Interviewer: Which surface of the target does the binder cover?

Designer: A stretch of helices and loops on a rhamnosyltransferase from Alphaproteobacteria, where nonpolar side chains lie among arginines. All structures, and all reported gains, losses and ties, are computed rather than measured.

Interviewer: The target reads: MQDERRRRLAAVLLTSDPLLKVERALAGVETTDIDGQAEGRDSDPADLDPWPLPARRARPPLLDPADMPKRGSGSDRGRAALLHAIAHIEINAIDLAADMAGRFTPTLPAADRQAFLDDWTAVMMDEARHFRLLTERLVAYGVSYGDLPAHSGLFDAALRTRDDVAARLAVAPLVLEARGLDVTPAMINRLRRAGDTESARVLEEIYEDEIGHVAAGVRWFERVCAHRGLAPATAFRDLVAAYYGPGLKKPFNQEGRRRSGFPVTWYDAPELQKSFTTSS

The starting minibinder, our first reference, reads: MKKEKEREEIIKKIFEEFKEELIKKGEGLSDEELEKLYFKLENKYLDEMVETFIAMGLPIEELGDMYMKLFEKFDEFYPEELEKIRKKKK

Predicted structure:
């Protein structure tokens, strides 16, 4: 049961095509209609150890600004680039959630494994839905995902935290997702002021789901800390300092973080707001 | 640290270009036309910022931070500096 679900998560991670990755993320978990099909049964379930890294995607060529598709009144390129950038974040977030669920479930106490797998599979499905919504909006701009340059540090963050679920929780949901709460309202306002109400609604849905994702991060971080006998506020700050060199940036969306149950005493600490110089 | 300082200088330059264009194109406009110009230019220079940082290889998860920095400058500008432009027209 858990091995079959973890196998489906690995299939999502190993899929390089973005549209197929999304289809597998949404269908492989919700469908559950396994008819004993032996497709890929040569891929033995026992090969889940070691757990795989996400498949690398082919990078599209960098387009000159003059070659970029144009739609609307002639200033649509920045909005298309914004939506494309957010879509790129969301597809990497699919990988992070799948990796959280598949990599770390076996490392938890047996009593916690089902809930952990369920929670992070649901996050993965949210991220897949968000990507689909954004790519549908990109069609209105005459842009497909992959048409624009994109660069992300999310894979490096996953690599650095791959050996410790507490480090992964501290960095991925509690720093990177939580930063989304801080910045997304400004992007929503931008889209509304530009008259793109449909894209603004998409980002509002993403924002509300991010609250839930950060809340899951808080709950699981607390539970892992309790298992280890660690105080969560101290552990969070130590792990951020160790695994996230840039430090935390103001301003914080304290209301969004409060709705997530994210205690201000964890993240609003002077030692975290100064840049840590990393040699790596 | 050097990259962060460079990014801040780019944002400052974009904002200065916005102000220069607003003043030049705002000459002789009615109050309503000036306000429409302001939001048109705000959109233009936000788009320029996005294109600039993407071309420079900015990690996309940092794009929201750049938005916040530029929006702060617009929010500080809009009530008072636009009003000064309106007063000079009278």
């Amino acid at each position: 049961m858990q091995d079959e679900r973890r196998r489906r998560l690995a299939a999502v991670l190993l899929t390089s095509d973005p549209l197929l990755k999304v289809e597998r993320a949404l269908a492989g978990v919700e469908t559950t209609d396994i008819d004993g099909q032996a497709e890929g049964r040569d891929s033995d379930p026992a090969d889940l150890d070691p757990w795989p890294l996400p498949a690398r995607r082919a990078r599209p060529p960098l387009l000159d600004p003059a070659d970029m598709p144009k739609r609307g009144s002639g200033s649509d390129r920045g909005r298309a680039a914004l939506l494309h950038a957010i879509a790129h974040i969301e597809i990497n977030a699919i990988d992070l959630a799948a990796d959280m669920a598949g990599r770390f479930t076996p490392t938890l106490p047996a009593a916690d494994r089902q809930a952990f797998l369920d929670d992070w599979t649901a996050v993965m499905m949210d991220e897949a839905r968000h990507f689909r919504l954004l790519t549908e909006r990109l069609v209105a701009y005459g842009v497909s995902y992959g048409d624009l340059p994109a660069h992300s540090g999310l894979f490096d963050a996953a690599l650095r935290t791959r050996d410790d679920v507490a480090a992964r929780l501290a960095v991925a949901p509690l720093v990177l997702e939580a930063r989304g709460l801080d910045v997304t309202p400004a992007m929503i306002n931008r889209l509304r002021r530009a008259g793109d109400t449909e894209s603004a609604r998409v980002l509002e849905e993403i924002y509300e789901d991010e609250i839930g994702h950060v809340a899951a991060g808080v709950r699981w971080f607390e539970r892992v800390c309790a298992h280890r006998g660690l105080a969560p506020a101290t552990a969070f700050r130590d792990l951020v300092a160790a695994y996230y060199g840039p430090g935390l940036k103001k301003p914080f969306n304290q209301e969004g973080r409060r709705r997530s149950g994210f205690p201000v005493t964890w993240y609003d600490a002077p030692e975290l707001q100064k840049s840590f110089t990393t040699s790596s | 640290m050097k990259k962060e300082k460079e990014r801040e200088e780019i944002i400052k330059k974009i904002f200065e270009e916005f102000k220069e264009e607003l003043i030049k194109k705002g000459e002789g406009l009615s109050d309503e036309e000036l306000e429409k110009l302001y939001f048109k230019l705000e959109n233009k220079y936000l788009d320029e910022m996005v294109e600039t940082f993407i071309a420079m290889g900015l990690p996309i998860e940092e794009l929201g931070d750049m938005y916040m920095k530029l929006f702060e400058k617009f929010d500080e500008f809009y009530p008072e500096e636009l009003e000064k432009i309106r007063k000079k027209k009278k």

How does Leu58→Lys/Pro59→Gly/Leu63→Phe fare against it?

Designer: Binder Leu58 and Pro59 lie against target His151, and binder Leu63 grazes target Leu82, Ala85 and Met187. The variant is predicted to fare worse. No reliable pose emerges, though a floppier loop or crowding by phenylalanine could be responsible.

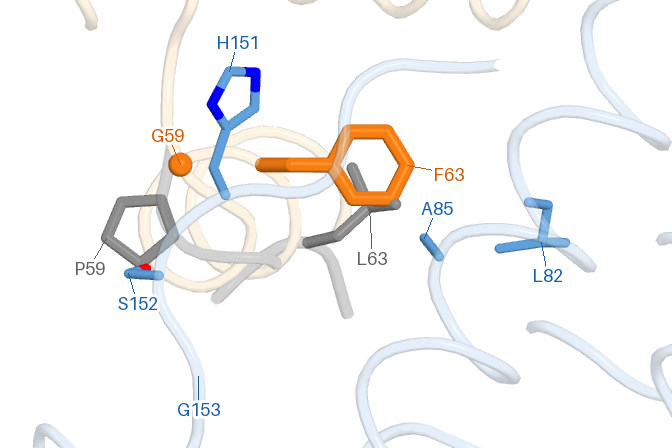
Leu63→Phe and Pro59→Gly near target Leu82, Ala85 and His151, with old side chains gray, new ones orange and target residues blue. The close-ups each come from a single predicted structure, whose polar contacts are dashed; the text goes by what most predictions agree on, which may be fewer bonds.

Interviewer: Would Phe15→Leu/Asn43→Glu/Glu61→Tyr make a stronger or weaker binder?

Designer: Phe15 has no lasting contact, Asn43 skims target Arg190, Arg193 and Ala194, and Glu61 hydrogen-bonds to target Ser152 and Gly153. Predicted binding is comparable. Glu43 pairs with Arg190, while Tyr61 trades those hydrogen bonds for packing on target Leu154 and Leu176, so gains and losses may cancel.

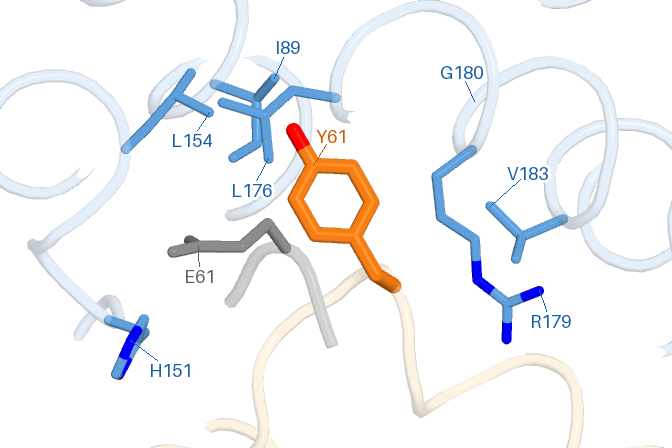
Glu61→Tyr near target Leu154, Leu176 and Arg179.

Interviewer: Would you expect Val50→Glu/Ile60→Phe/Phe71→Trp to loosen the hold?

Designer: Val50 rests on target Ala81, Ile60 among Ala85, His88, Ile89 and His151, and Phe71 on Ala186 and Arg190. Yes, the modelled hold loosens. The pose is uncertain; larger rings or a buried charge may fit poorly.

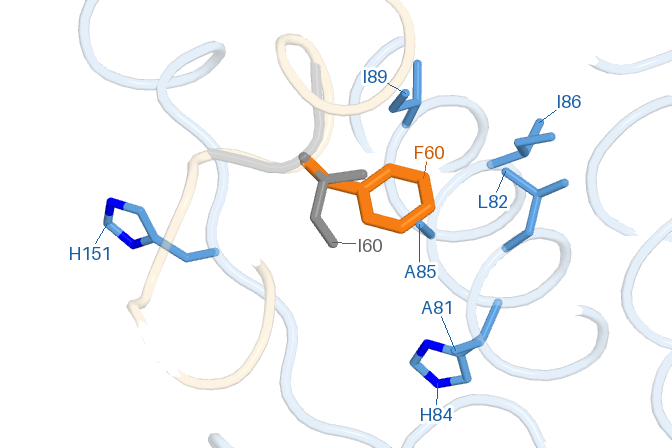
Ile60→Phe, laid onto the earlier design's pose, near target Ala85, Ile89 and His151.

Interviewer: Is Met1→Ser/Phe71→Asp expected to increase affinity?

Designer: Met1 has no stable partner, and Phe71 lies on target Ala186 and Arg190. Yes, an increase is expected, making this the reference. Asp71 forms a salt bridge with target Arg193, while Ser1 stays free. An acid plausibly suits this positive patch, although neither swap is tested alone.

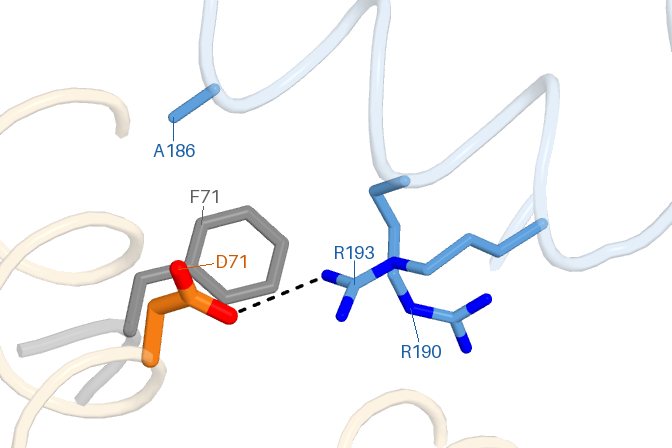
Phe71→Asp beside target Ala186, Arg190 and Arg193.

Interviewer: How does Leu58→Glu/Gly64→Trp/Asp65→Gln fare?

Designer: Leu58 brushes target His151, Gly64 sits near Val183 and Met187, and Asp65 pairs with Arg179 and Lys249. It fares far worse in the prediction. There is no dependable pose, but tryptophan may lack room, and glutamine cannot form salt bridges.

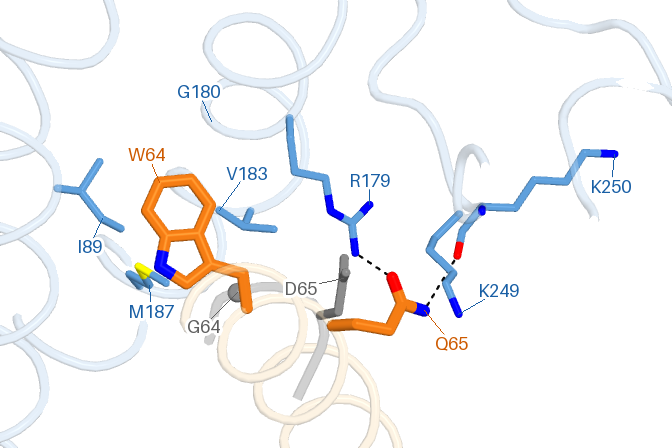
Gly64→Trp and Asp65→Gln near target Arg179, Val183, Met187 and Lys249.

Interviewer: Stronger or weaker with Lys44→Gln/Ala55→Ser/Met68→Gln?

Designer: Lys44 has no regular partner. Ala55 touches target Leu63 and Met68, and the binder's own Met68 lies on target Val183 and Pro251. Predicted binding is weaker. Ser55 keeps alanine's contacts, but Gln68 exchanges its packing for a hydrogen bond to target Asp182's backbone, perhaps a poor trade on a nonpolar patch.

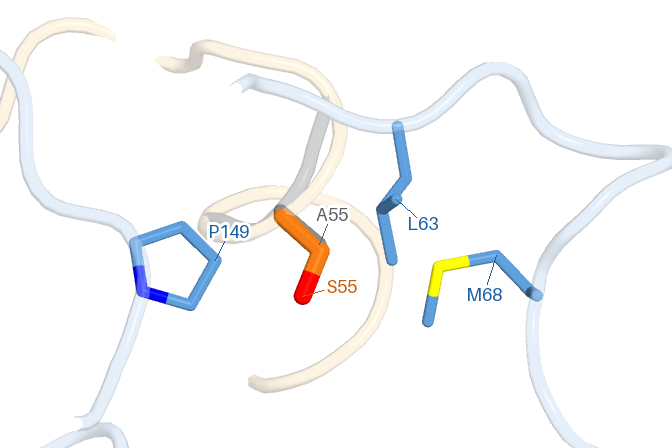
Ala55→Ser near target Leu63, Met68 and Pro149.

Interviewer: Would Ile60→Ser loosen the hold?

Designer: Ile60 nestles against target Ala85, His88, Ile89 and the loop from Ala150 to Ser152, with a backbone hydrogen bond to His151. No, the computed hold tightens, and this becomes the reference. Ser60 keeps that bond and adds hydrogen bonds to the backbones of Ala85 and His151. A small hydroxyl apparently suits this recess by satisfying backbone groups that isoleucine's side chain cannot.

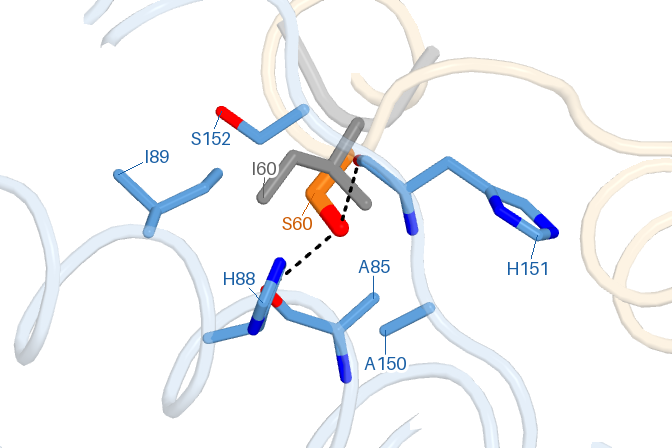
Ile60→Ser among target Ala85, His88, Ile89 and His151.

Interviewer: Should Thr52→Gln/Leu63→Phe/Tyr67→Lys raise affinity?

Designer: Thr52 grazes target Met68, binder Leu63 meets target Leu82, and Tyr67 covers target Met187 and Arg190. No, a large decrease is expected. No trustworthy pose results. Lysine may be repelled by Arg190, and phenylalanine may be too bulky.

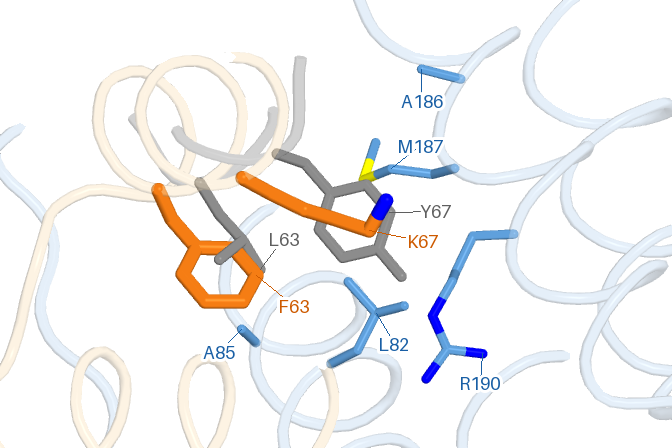
Tyr67→Lys and Leu63→Phe, laid onto the earlier design's pose, near target Leu82, Met187 and Arg190.

Interviewer: How does Leu63→Val/Asp65→Ala/Tyr67→Ala compare?

Designer: The original residues engage target Leu82, Arg179 with Lys249, and Met187 with Arg190, respectively. The predicted result is far worse. Its placement is unreliable, perhaps because shrinking these side chains removes packing and charge pairing together.

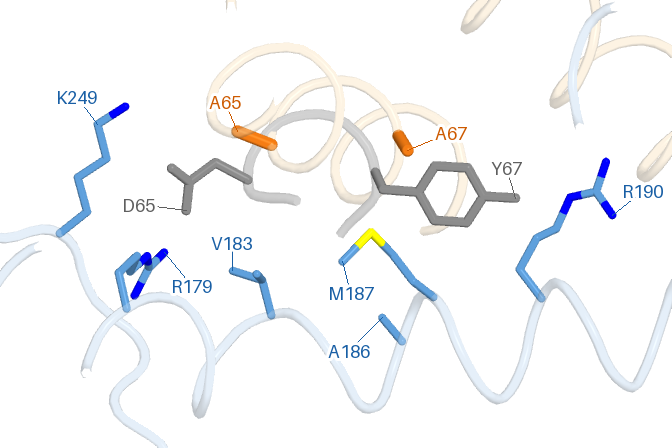
Tyr67→Ala and Asp65→Ala, laid onto the earlier design's pose, near target Arg179, Met187, Arg190 and Lys249.

Interviewer: Would Glu6→Lys/Leu46→Phe/Thr52→Ile give a stronger or weaker binder?

Designer: Glu6 has no lasting partner, Leu46 leans on target Arg190, and Thr52 just reaches target Met68. Stronger, by prediction, so it takes over as the reference. Lys6 approaches target Asp64 and Pro65, Phe46 stays on Arg190, and Ile52 brushes target Pro65, Met68 and Arg71. Binder Glu48 also gains a hydrogen bond to target Gly72's backbone. Better charge matching and packing may both contribute.

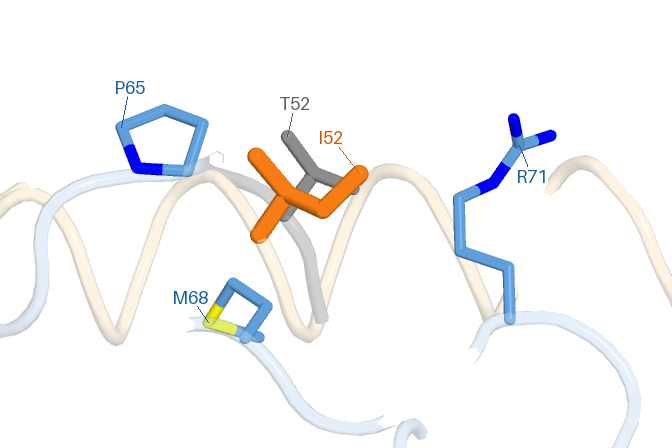
Thr52→Ile near target Pro65, Met68 and Arg71.

Interviewer: Would Glu4→Gln/Tyr45→Phe/Ser60→Gln loosen the hold?

Designer: Glu4 is free of the target, Tyr45 skims target Arg71, and Ser60 bonds to the backbones of target Ala85 and His151. Yes, the modelled hold loosens greatly. Phe45 loses its light contact, and Gln60 reaches target Ala150 and Ser152 but lacks the Ala85 bond. The recess may prefer something shorter, though the other swaps could share the blame.

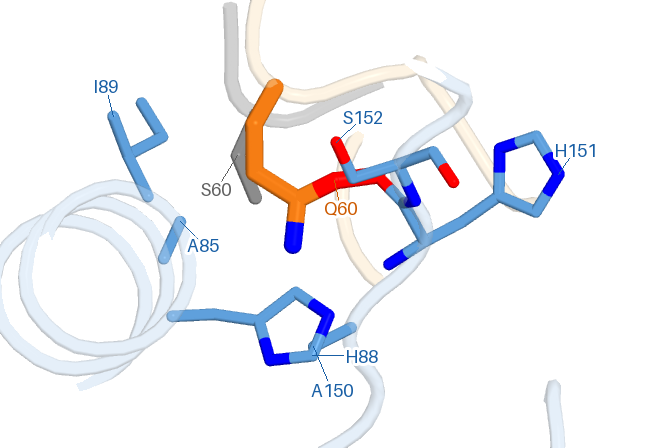
Ser60→Gln among target Ala85, Ile89, His151 and Ser152.

Interviewer: Is an affinity gain expected from Glu51→Val/Glu61→Gln/Tyr67→His?

Designer: Glu51 pairs with target Arg77, Glu61 bonds to Ser152 and Gly153, and Tyr67 spans Leu82, Ala186, Met187 and Arg190. No, a decrease is expected. Val51 loses the salt bridge, Gln61 keeps the hydrogen bonds but leaves target Leu154, and His67 no longer covers Ala186. The missing charge pair and thinner packing are plausible causes.

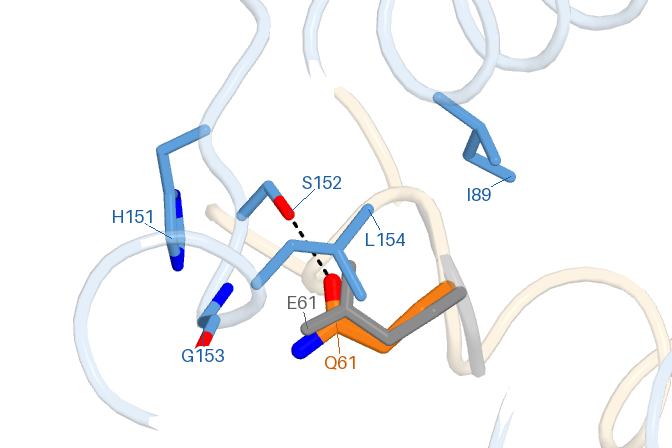
Glu61→Gln beside target Ser152, Gly153 and Leu154.

Interviewer: How does Leu58→Met/Asp65→Ser fare?

Designer: Leu58 lightly touches target His151, and Asp65 bridges target Arg179 and Lys249. Worse, the prediction says. Met58 behaves like leucine, while Ser65 offers only a hydrogen bond to Arg179. That points to the lost negative charge, without isolating it.

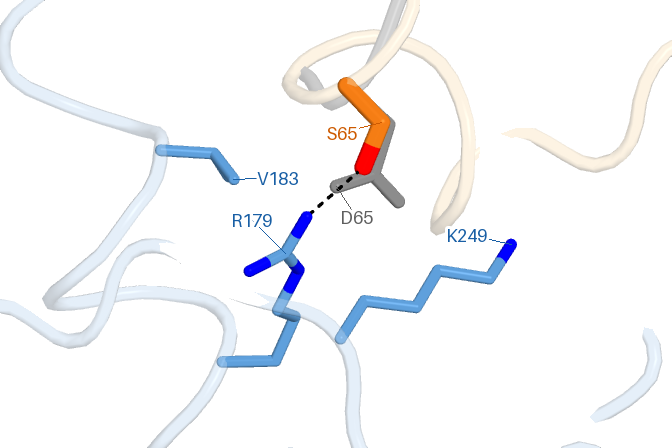
Asp65→Ser near target Arg179 and Lys249.

Interviewer: Stronger or weaker with Ile10→Met/Glu17→Asp?

Designer: Ile10 grazes target Pro65, and Glu17 forms a salt bridge with target Arg71. Computed binding is weaker. Asp17 keeps the bridge, but Met10 loses touch, and binder Glu48 and Glu51 lose contacts with target Gly72 and Met68. The binder may sit differently against this loop.

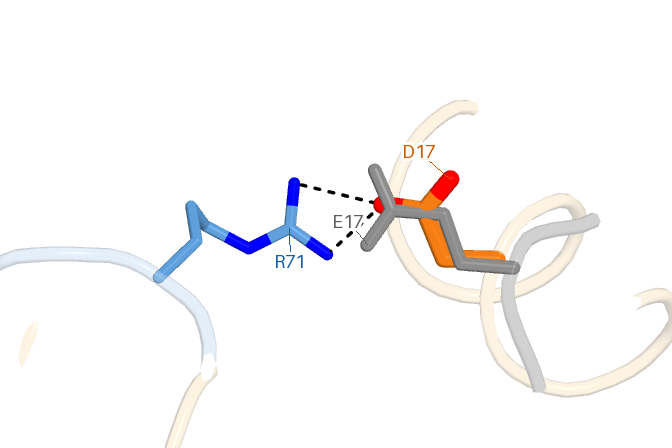
Glu17→Asp beside target Arg71.

Interviewer: Would Ile10→Pro loosen the hold?

Designer: Ile10, in the binder's first helix, makes only that glancing contact with target Pro65. Yes, it is predicted to loosen greatly. Pro10 has no steady contact, and binder Glu48, Glu51 and Tyr67 all lose interactions. Proline disrupts helices, so the damage probably spreads through the fold.

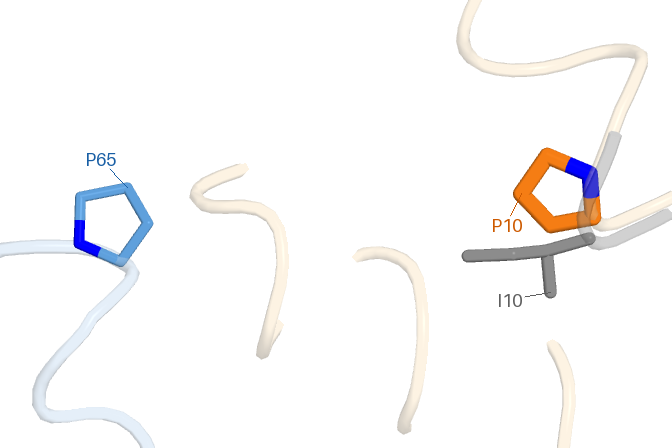
Ile10→Pro near target Pro65.

Interviewer: Is Asn43→Val/Ile54→Val/Met68→Leu expected to increase affinity?

Designer: Asn43 bonds to target Arg193's backbone, Ile54 rests on target Ala81, and binder Met68 on target Val183. Yes, an increase is expected, and the swaps enter the reference. Val43 meets target Ala194, Val54 keeps Ala81, and Leu68 reaches both Val183 and Pro251. Binder Asp47, Val50 and Ser60 gain packing too, suggesting that these compact nonpolar residues together allow a closer fit.

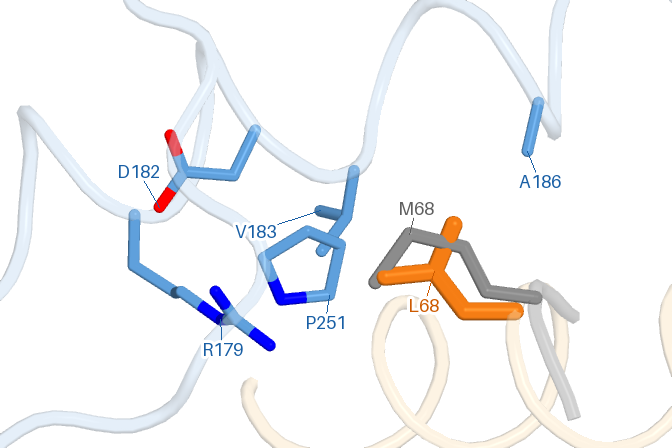
Met68→Leu near target Val183 and Pro251.

Interviewer: How does Ile14→Leu fare?

Designer: Ile14 just brushes target Arg71. It fares about equally in the prediction, so the reference stands. Leu14 makes the same light contact, as seems reasonable for a similar side chain at the rim.

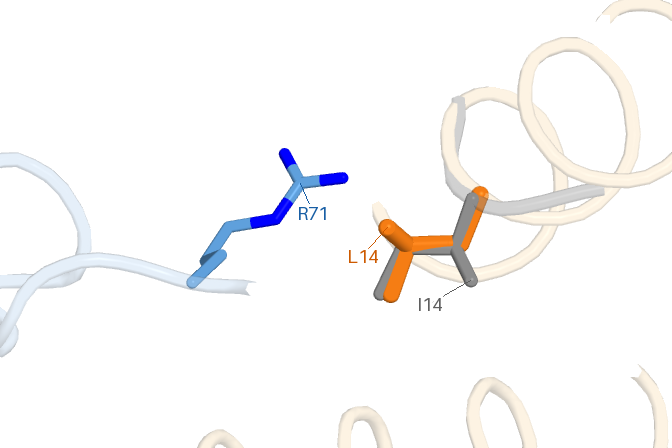
Ile14→Leu near target Arg71.

Interviewer: Which design is best overall?

Designer: The one carrying Met1→Ser/Glu6→Lys/Asn43→Val/Leu46→Phe/Thr52→Ile/Ile54→Val/Ile60→Ser/Met68→Leu/Phe71→Asp. It is predicted to bind far better than the start, with a confidently modelled interface.

Its sequence is: SKKEKKREEIIKKIFEEFKEELIKKGEGLSDEELEKLYFKLEVKYFDEMVEIFVAMGLPSEELGDMYLKLDEKFDEFYPEELEKIRKKKK

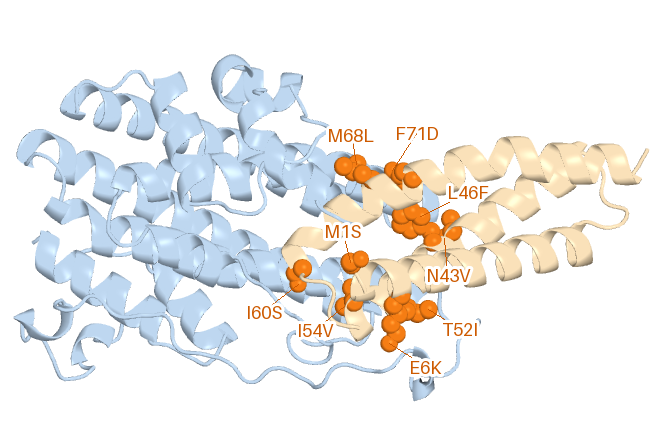
The final complex, with the target pale blue, the binder pale orange and side chains that differ from the start as orange spheres.

Interviewer: What does this target want from a binder?

Designer: The predictions favor a nonpolar centre bordered by acids, carried mainly by the binder's second and third helices. Binder Leu63 and Tyr67 cover target Leu82 and Met187, Leu68 fits target Val183 and Pro251, and Val50 and Val54 lie on target Gly78 and Ala81. Position 60 favors a small hydrogen-bonding side chain, with serine facing the backbone at target His151.

Around that centre, the predictions favor binder Asp65 facing target Arg179 and Lys249, Glu51 facing Arg77, Asp47 facing Arg79, Glu17 and Glu48 facing Arg71, and Glu42 and Asp71 facing the patch of Arg190 and Arg193.

They disfavor proline at binder position 10. Less certainly, because those swaps come in groups, they disfavor bulk at binder positions 60, 63 and 64, a polar residue at 68, replacing Tyr67, and removing the charge at 51 or 65.